# Tuning a minibinder for a polyketide cyclase family protein

The target is a polyketide cyclase/dehydrase/lipid transport protein from Roseobacteraceae.

Target sequence: MAEVTTKRTINAPAEEVWASLDDYAHIATWNPNITGSRLMPGSSETGLGAMRQCDLKADGSQYLRERISEYVPGRKLVIDIYETTMPMKNMVGVFEVRPLGPNRSELSFSMRFTPPMGPVGLLMLPMMKPKLRRLMAKVVEGNAQHVERAAA

Starting binder: MTREERRRARRLSPAQKERRFQAAYKKFRANFDAGVKILEAEGMSTKAAEKKVYAFMKHLFLTLDDLENN

Backbone model:
Amino acid sequence: MAEVTTKRTINAPAEEVWASLDDYAHIATWNPNITGSRLMPGSSETGLGAMRQCDLKADGSQYLRERISEYVPGRKLVIDIYETTMPMKNMVGVFEVRPLGPNRSELSFSMRFTPPMGPVGLLMLPMMKPKLRRLMAKVVEGNAQHVERAAA
Amino acid sequence: MTREERRRARRLSPAQKERRFQAAYKKFRANFDAGVKILEAEGMSTKAAEKKVYAFMKHLFLTLDDLENN
């Protein structure tokens, strides 16, 4: 099991950062890696078990299908990626919101995954992780910009 | 920063582009060869191992690079 984590200080109350994550259907409004997003048919709006599709390309050729597997309101969101075109297996995204003060928060975003093809996949991790980390940094940066812009 | 400004900042001289390309190719080739040896040691023919490692590496890095550049 491999893991990559990024963190970002956000100049906003933790509840505003959380609200942006909890707006589950609309991740594309702040995550620059996502070109479109929507709830899966029959999904709840948010909370444990809610399911969404996130498109990584506008033509629909690359995507993530995700289900909330742990939900701690105001604090933590764990998302199982149960179907994806990404070349990684058993992907789990973890968002955590930590208050730092009345108008400051830390957003943490972790991706856990199994490299495919066993030892060959393990061989590729040193080349994969820096690229993945840069992609993930754009996620927390996009969230910060989104939340901070709304607070202005 | 505008999209145009970001593109200009990424523009390298022809010599810089060539050196970056050669370094990336060398890394790709080294990992490709090592991956093939792993699969051969598990009993796969060289031809099959090459095909499988190449397809995996192509998909992996094209996917990640495409996302990183958008």

All structures and binding effects here are model predictions, not experimental findings.

## 1. M57N+T63H

On the binder's third helix, Met57 rests against target Met124, and Thr63 against target Pro87. The sequence containing both mutations is predicted to bind far more loosely, so the start remains the working design. The model cannot place this candidate reliably, leaving no contacts to interpret.

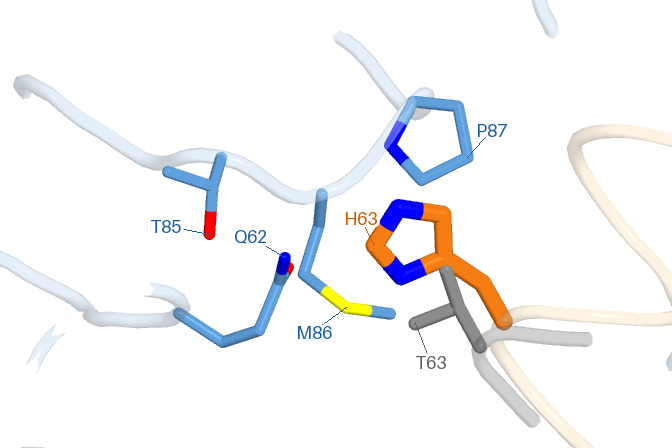
T63H near target Thr85, Met86 and Pro87, with the old side chain gray, the new one orange and target residues blue. In every panel, a dashed line is a polar contact in that particular model; the description keeps to bonds found in a majority of the models.

## 2. A34V+L39A+L60Y

In the binder's second helix, Ala34 touches target Leu123 and Leu39 touches Val120. Leu60, in the third, meets target Pro87, Met124 and Met128. With these mutations, the binder is expected to bind more avidly, and it becomes the working design.

Val34 keeps its partner, Ala39 has no lasting contact, and Tyr60 also reaches target Met88. Binder Phe28 picks up target Pro126, too. No single mutation can claim the gain.

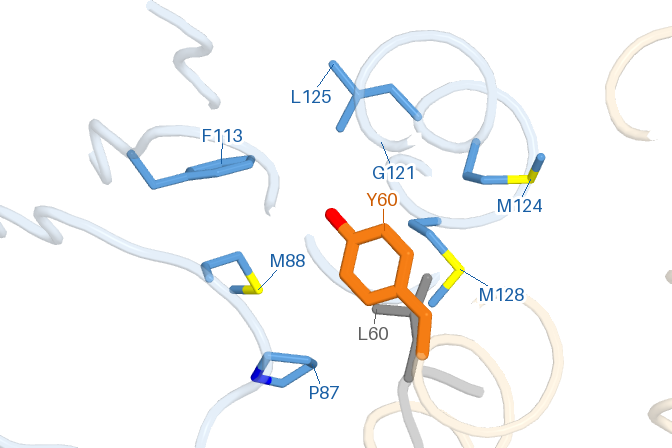
L60Y among target Pro87, Met88, Met124 and Met128.

## 3. F28H+V34A

Binder Phe28, in the second helix, lies against target Pro126 and Met127, while Val34 touches Leu123. By the model's reckoning, this variant is a stronger binder, and both mutations carry forward.

His28 and the restored Ala34 keep the same partners, and binder Asn70 gains contact with target Lys57. The contacts do not clearly explain the improvement.

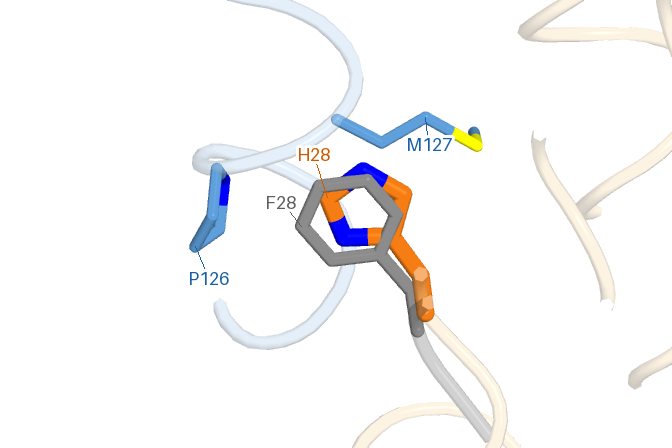
F28H beside target Pro126 and Met127.

## 4. N70E

Asn70, the binder's last residue, hydrogen-bonds to the backbone of target Leu56 and touches Lys57. The mutation seems to hurt predicted binding and is dropped.

Glu70 still touches Lys57, but the hydrogen bond disappears. An amide can donate a hydrogen bond where a carboxylate cannot, which may be the difference.

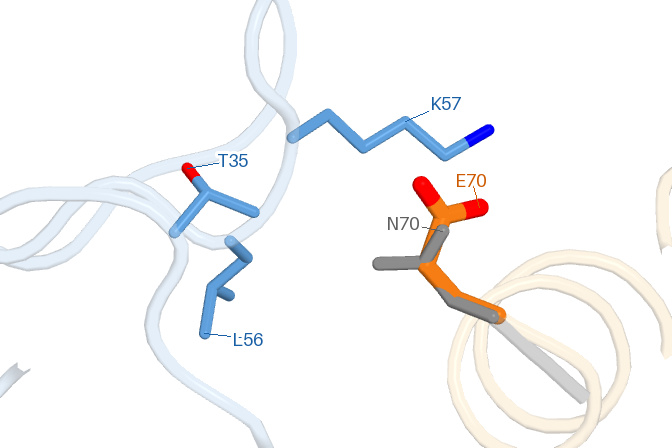
N70E near target Thr35, Leu56 and Lys57.

## 5. L67A

Late in the binder's third helix, Leu67 nestles among target Leu56, Lys57, Gln62, Met86 and Leu135. The computed result is a large regression from the working design.

Ala67 reaches only Leu135, and binder Asn70 loses its contact with Lys57. A methyl group is probably too small to fill this largely hydrophobic pocket.

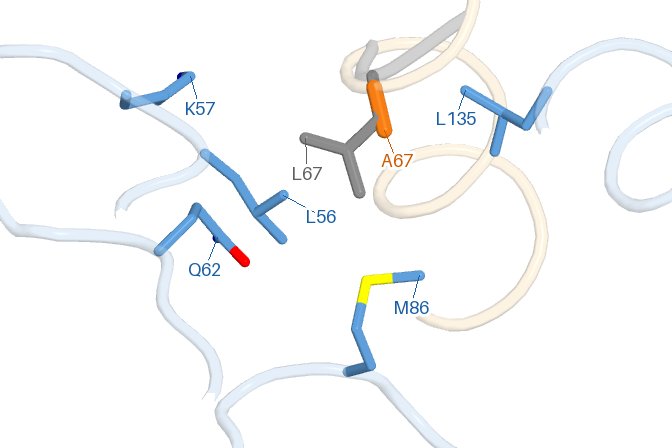
L67A amid target Leu56, Lys57, Gln62, Met86 and Leu135.

## 6. F61L+L67I

Binder Phe61, also in the third helix, leans on target Met127 and Lys131, while Leu67 fills its pocket. The sequence containing these mutations is predicted to bind much more loosely.

Leu61 keeps both partners. Ile67 trades target Lys57 and Gln62 for Asn33. Isoleucine branches closer to the backbone and may fit poorly, though either mutation could be responsible.

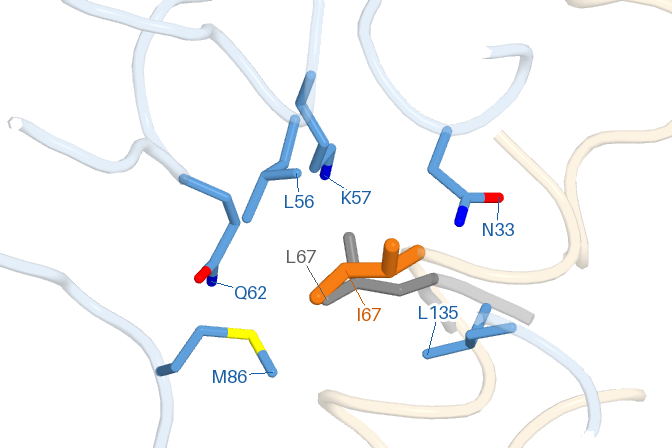
L67I with target Asn33, Leu56, Lys57, Gln62, Met86 and Leu135.

## 7. R20L+F56I

Arg20, in the binder's second helix, sits near the similarly charged target Lys131. Phe56, in the third, spans target Pro116, Met117, Val120, Gly121 and Met124. With this pair, the model expects far less avid binding.

Leu20 makes no lasting contact, and Ile56 retains only Met117. Losing the ring's broad coverage plausibly outweighs any relief from charge repulsion.

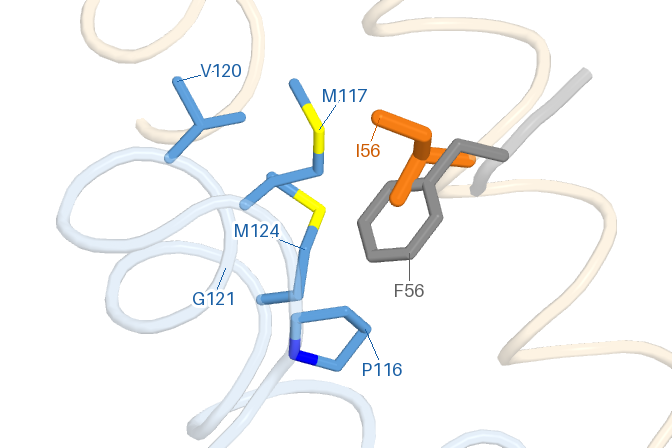
F56I against target Pro116, Met117, Val120, Gly121 and Met124.

## 8. E68K

Near the end of the third helix, binder Glu68 forms salt bridges with target Lys131 and Arg134, touches Leu135 and has a backbone hydrogen bond to Lys138. By the model's reckoning, E68K is a much weaker binder.

The Leu135 and Lys138 contacts survive, but Lys68 puts positive charge beside Lys131 and Arg134, likely turning attraction into repulsion.

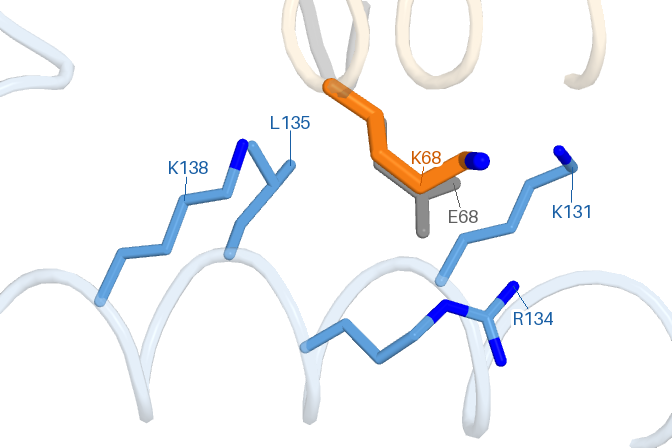
E68K facing target Lys131, Arg134, Leu135 and Lys138.

## 9. D66Y+E68F

Binder Asp66, in the third helix, forms a salt bridge with target Lys57, as Glu68 does with Lys131 and Arg134. These mutations seem to hurt predicted binding badly.

No dependable bound arrangement emerges. Aromatic rings cannot make those salt bridges, which is a plausible cause.

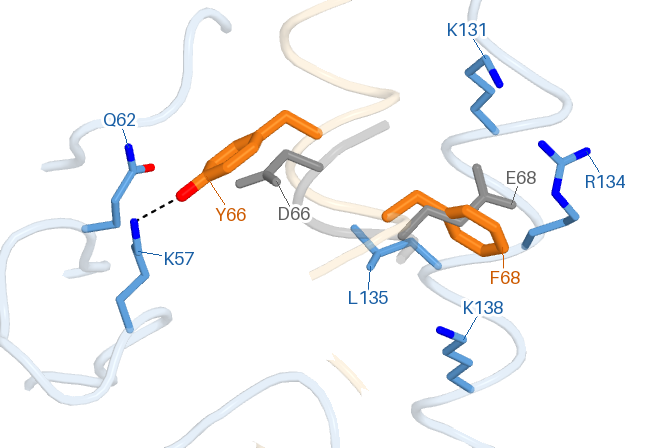
D66Y+E68F near target Lys57, Lys131 and Arg134.

## 10. F61V

This candidate changes only binder Phe61, the neighbor of target Met127 and Lys131. The prediction is a step back from the working design.

Val61 keeps Met127 but loses Lys131, and binder His28 slips off target Pro126. Valine is probably too short to reach the hydrocarbon stretch of the lysine.

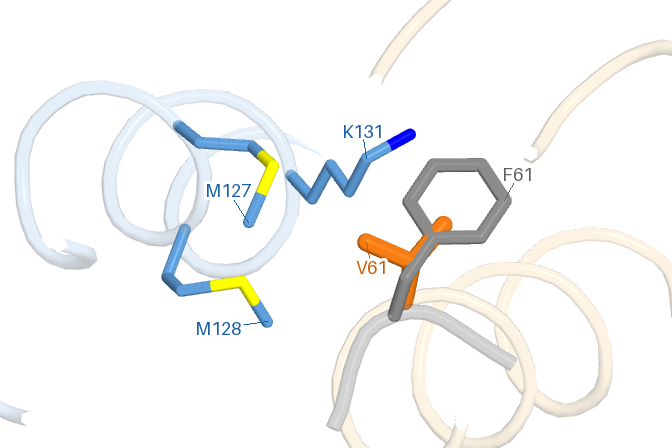
F61V beside target Met127, Met128 and Lys131.

## 11. E68Q

Binder Glu68, paired with target Lys131 and Arg134, becomes a neutral residue of similar shape. The sequence containing E68Q is predicted to bind more loosely.

Gln68 hydrogen-bonds to both partners, but the salt bridges and the Lys138 bond are gone. The loss is milder than with lysine, suggesting a preference for negative over neutral over positive.

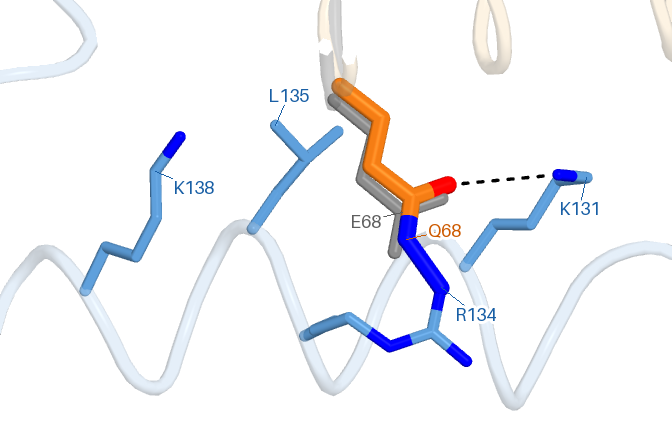
E68Q with target Lys131, Arg134, Leu135 and Lys138.

## 12. N31I

In the binder's second helix, Asn31 touches target Leu123 and hydrogen-bonds to its backbone. With N31I, the binder is expected to bind far less avidly.

Ile31 meets Leu123 and Met124 but cannot make that bond, and binder His28 and Ala34 lose contacts. Even on a greasy surface, an exposed backbone group may need a polar partner.

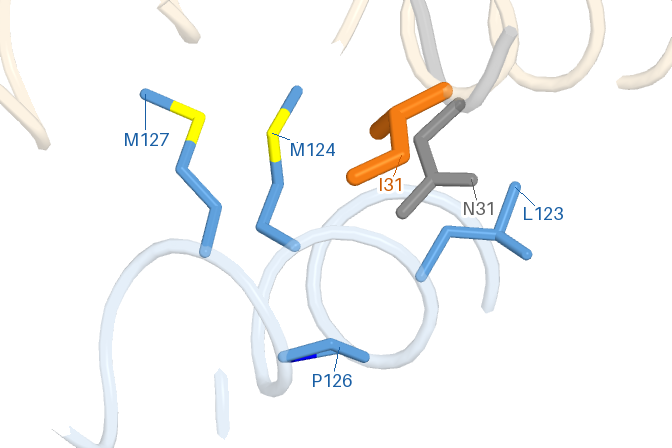
N31I near target Leu123, Met124, Pro126 and Met127.

## 13. H28E

Binder His28 rests on target Pro126 and Met127. By the model's reckoning, the glutamate variant is a far weaker binder.

Glu28 keeps only Met127. This nonpolar patch probably suits a flat ring, whether histidine or phenylalanine, better than a charged carboxylate.

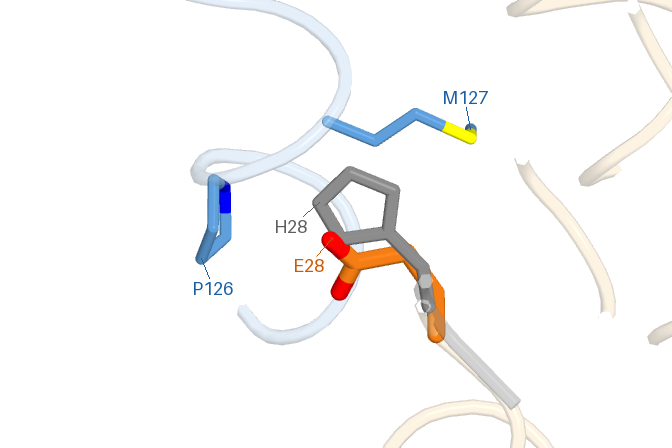
H28E next to target Pro126 and Met127.

## 14. E4D+R20I+E68L

Glu4, in the binder's first helix, just grazes target Ala58. Arg20 lies near target Lys131, and Glu68 pairs with Lys131 and Arg134. Together, the mutations seem to hurt predicted binding severely.

Asp4 and Ile20 have no lasting partners. Leu68 touches the same residues as glutamate but forms no salt bridges, making it the likeliest culprit given the other substitutions there.

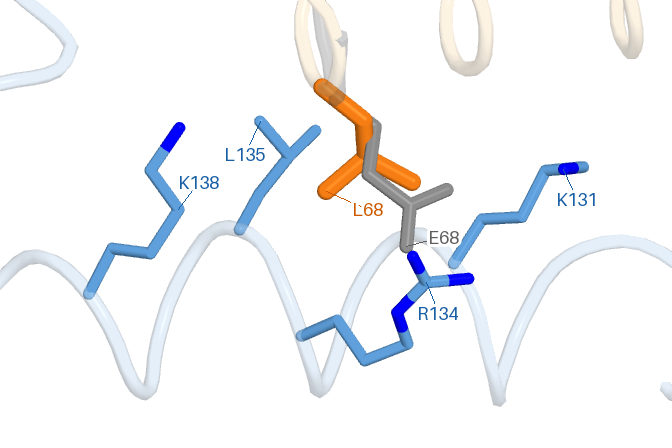
E68L among target Lys131, Arg134, Leu135 and Lys138.

## 15. A34E+F56Y+E68Q

Binder Ala34 touches target Leu123, Phe56 covers the patch from Pro116 to Met124, and Glu68 holds its salt bridges. The modelled outcome is a large regression.

Glu34 brings charge against Leu123, Tyr56 loses target Val120, and Gln68 loses Lys131. The drop exceeds that of E68Q alone, so one or both of the other mutations probably add to it.

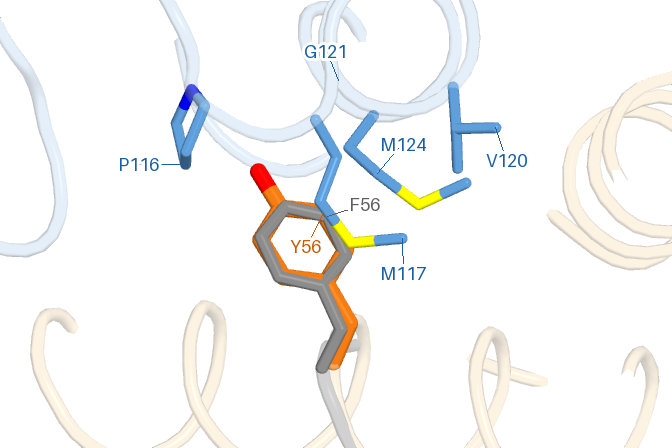
F56Y beside target Pro116, Met117, Val120, Gly121 and Met124.

## 16. Y60L

Binder Tyr60 contacts target Pro87, Met88, Pro116, Met124 and Met128. The sequence containing Y60L is predicted to bind more tightly and becomes the working design.

The restored leucine gives up Met88 and Pro116, so contacts alone do not explain the gain. It may fit this hydrophobic hollow more comfortably, which hints that candidate 2 improved despite its tyrosine.

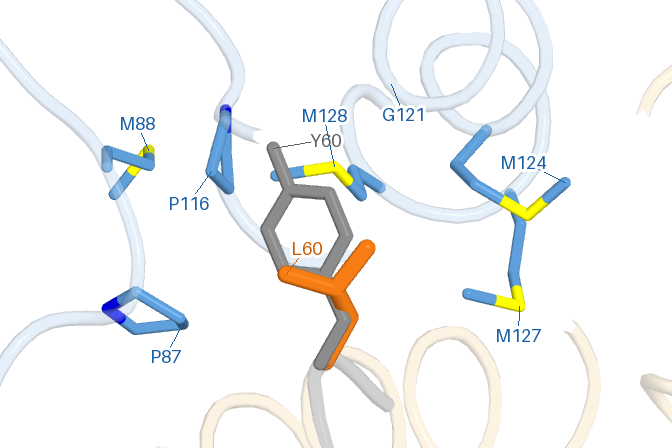
Y60L amid target Pro87, Met88, Pro116, Met124 and Met128.

## 17. K52R+F61M+D66A

Along the binder's third helix, Lys52 touches target Met117, Phe61 meets Met127 and Lys131, and Asp66 pairs with Lys57. With these mutations, the model expects less avid binding.

Arg52 and Met61 keep their partners, but Ala66 loses its salt bridge, and binder Glu68 loses the one to Lys131. Weaker charge pairing is a likely contributor.

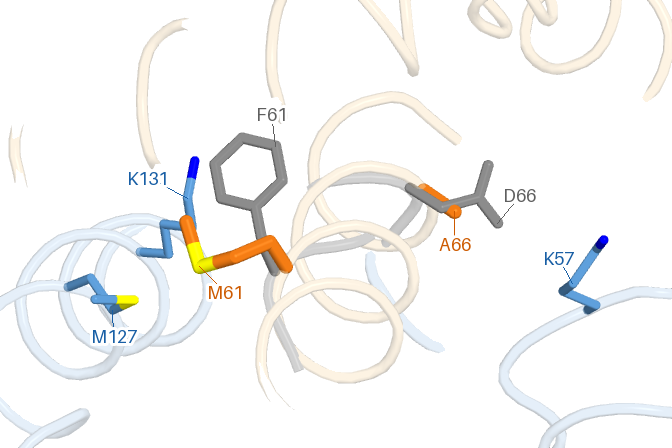
F61M+D66A near target Lys57, Met127 and Lys131.

## What this target wants

The overall best is candidate 16, which differs from the start only by F28H+L39A. It is predicted to bind far better than the start, with a confidently modelled interface, though neither mutation was tried alone.

Final binder: MTREERRRARRLSPAQKERRFQAAYKKHRANFDAGVKIAEAEGMSTKAAEKKVYAFMKHLFLTLDDLENN

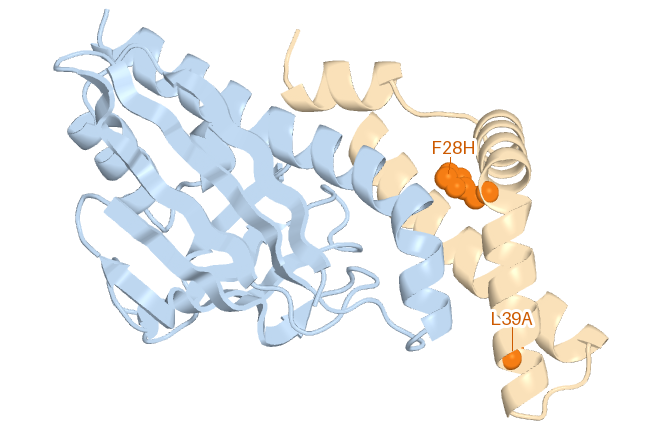
The final complex, with the target pale blue, the binder pale orange and side chains that differ from the start as orange spheres.

The predictions favor a hydrophobic face on the binder's third helix. Phe56 covers the target patch from Pro116 to Met124, Leu60 sits among Pro87, Met124 and Met128, Phe61 reaches Met127 and Lys131, and Leu67 fills the pocket by Leu56, Met86 and Leu135.

Around that face, they favor acids opposite the target's positive charges, most clearly Glu68 against Lys131 and Arg134, and more tentatively Asp66 against Lys57. They also favor a ring at binder position 28 and asparagines at 31 and 70, whose amides can bond to the target's backbone.

The changes to avoid, by these predictions, are shrinking Phe61 or Leu67, enlarging Leu60 to tyrosine, putting an acid at 28, giving up those backbone hydrogen bonds, and neutralizing or reversing the charge at 68.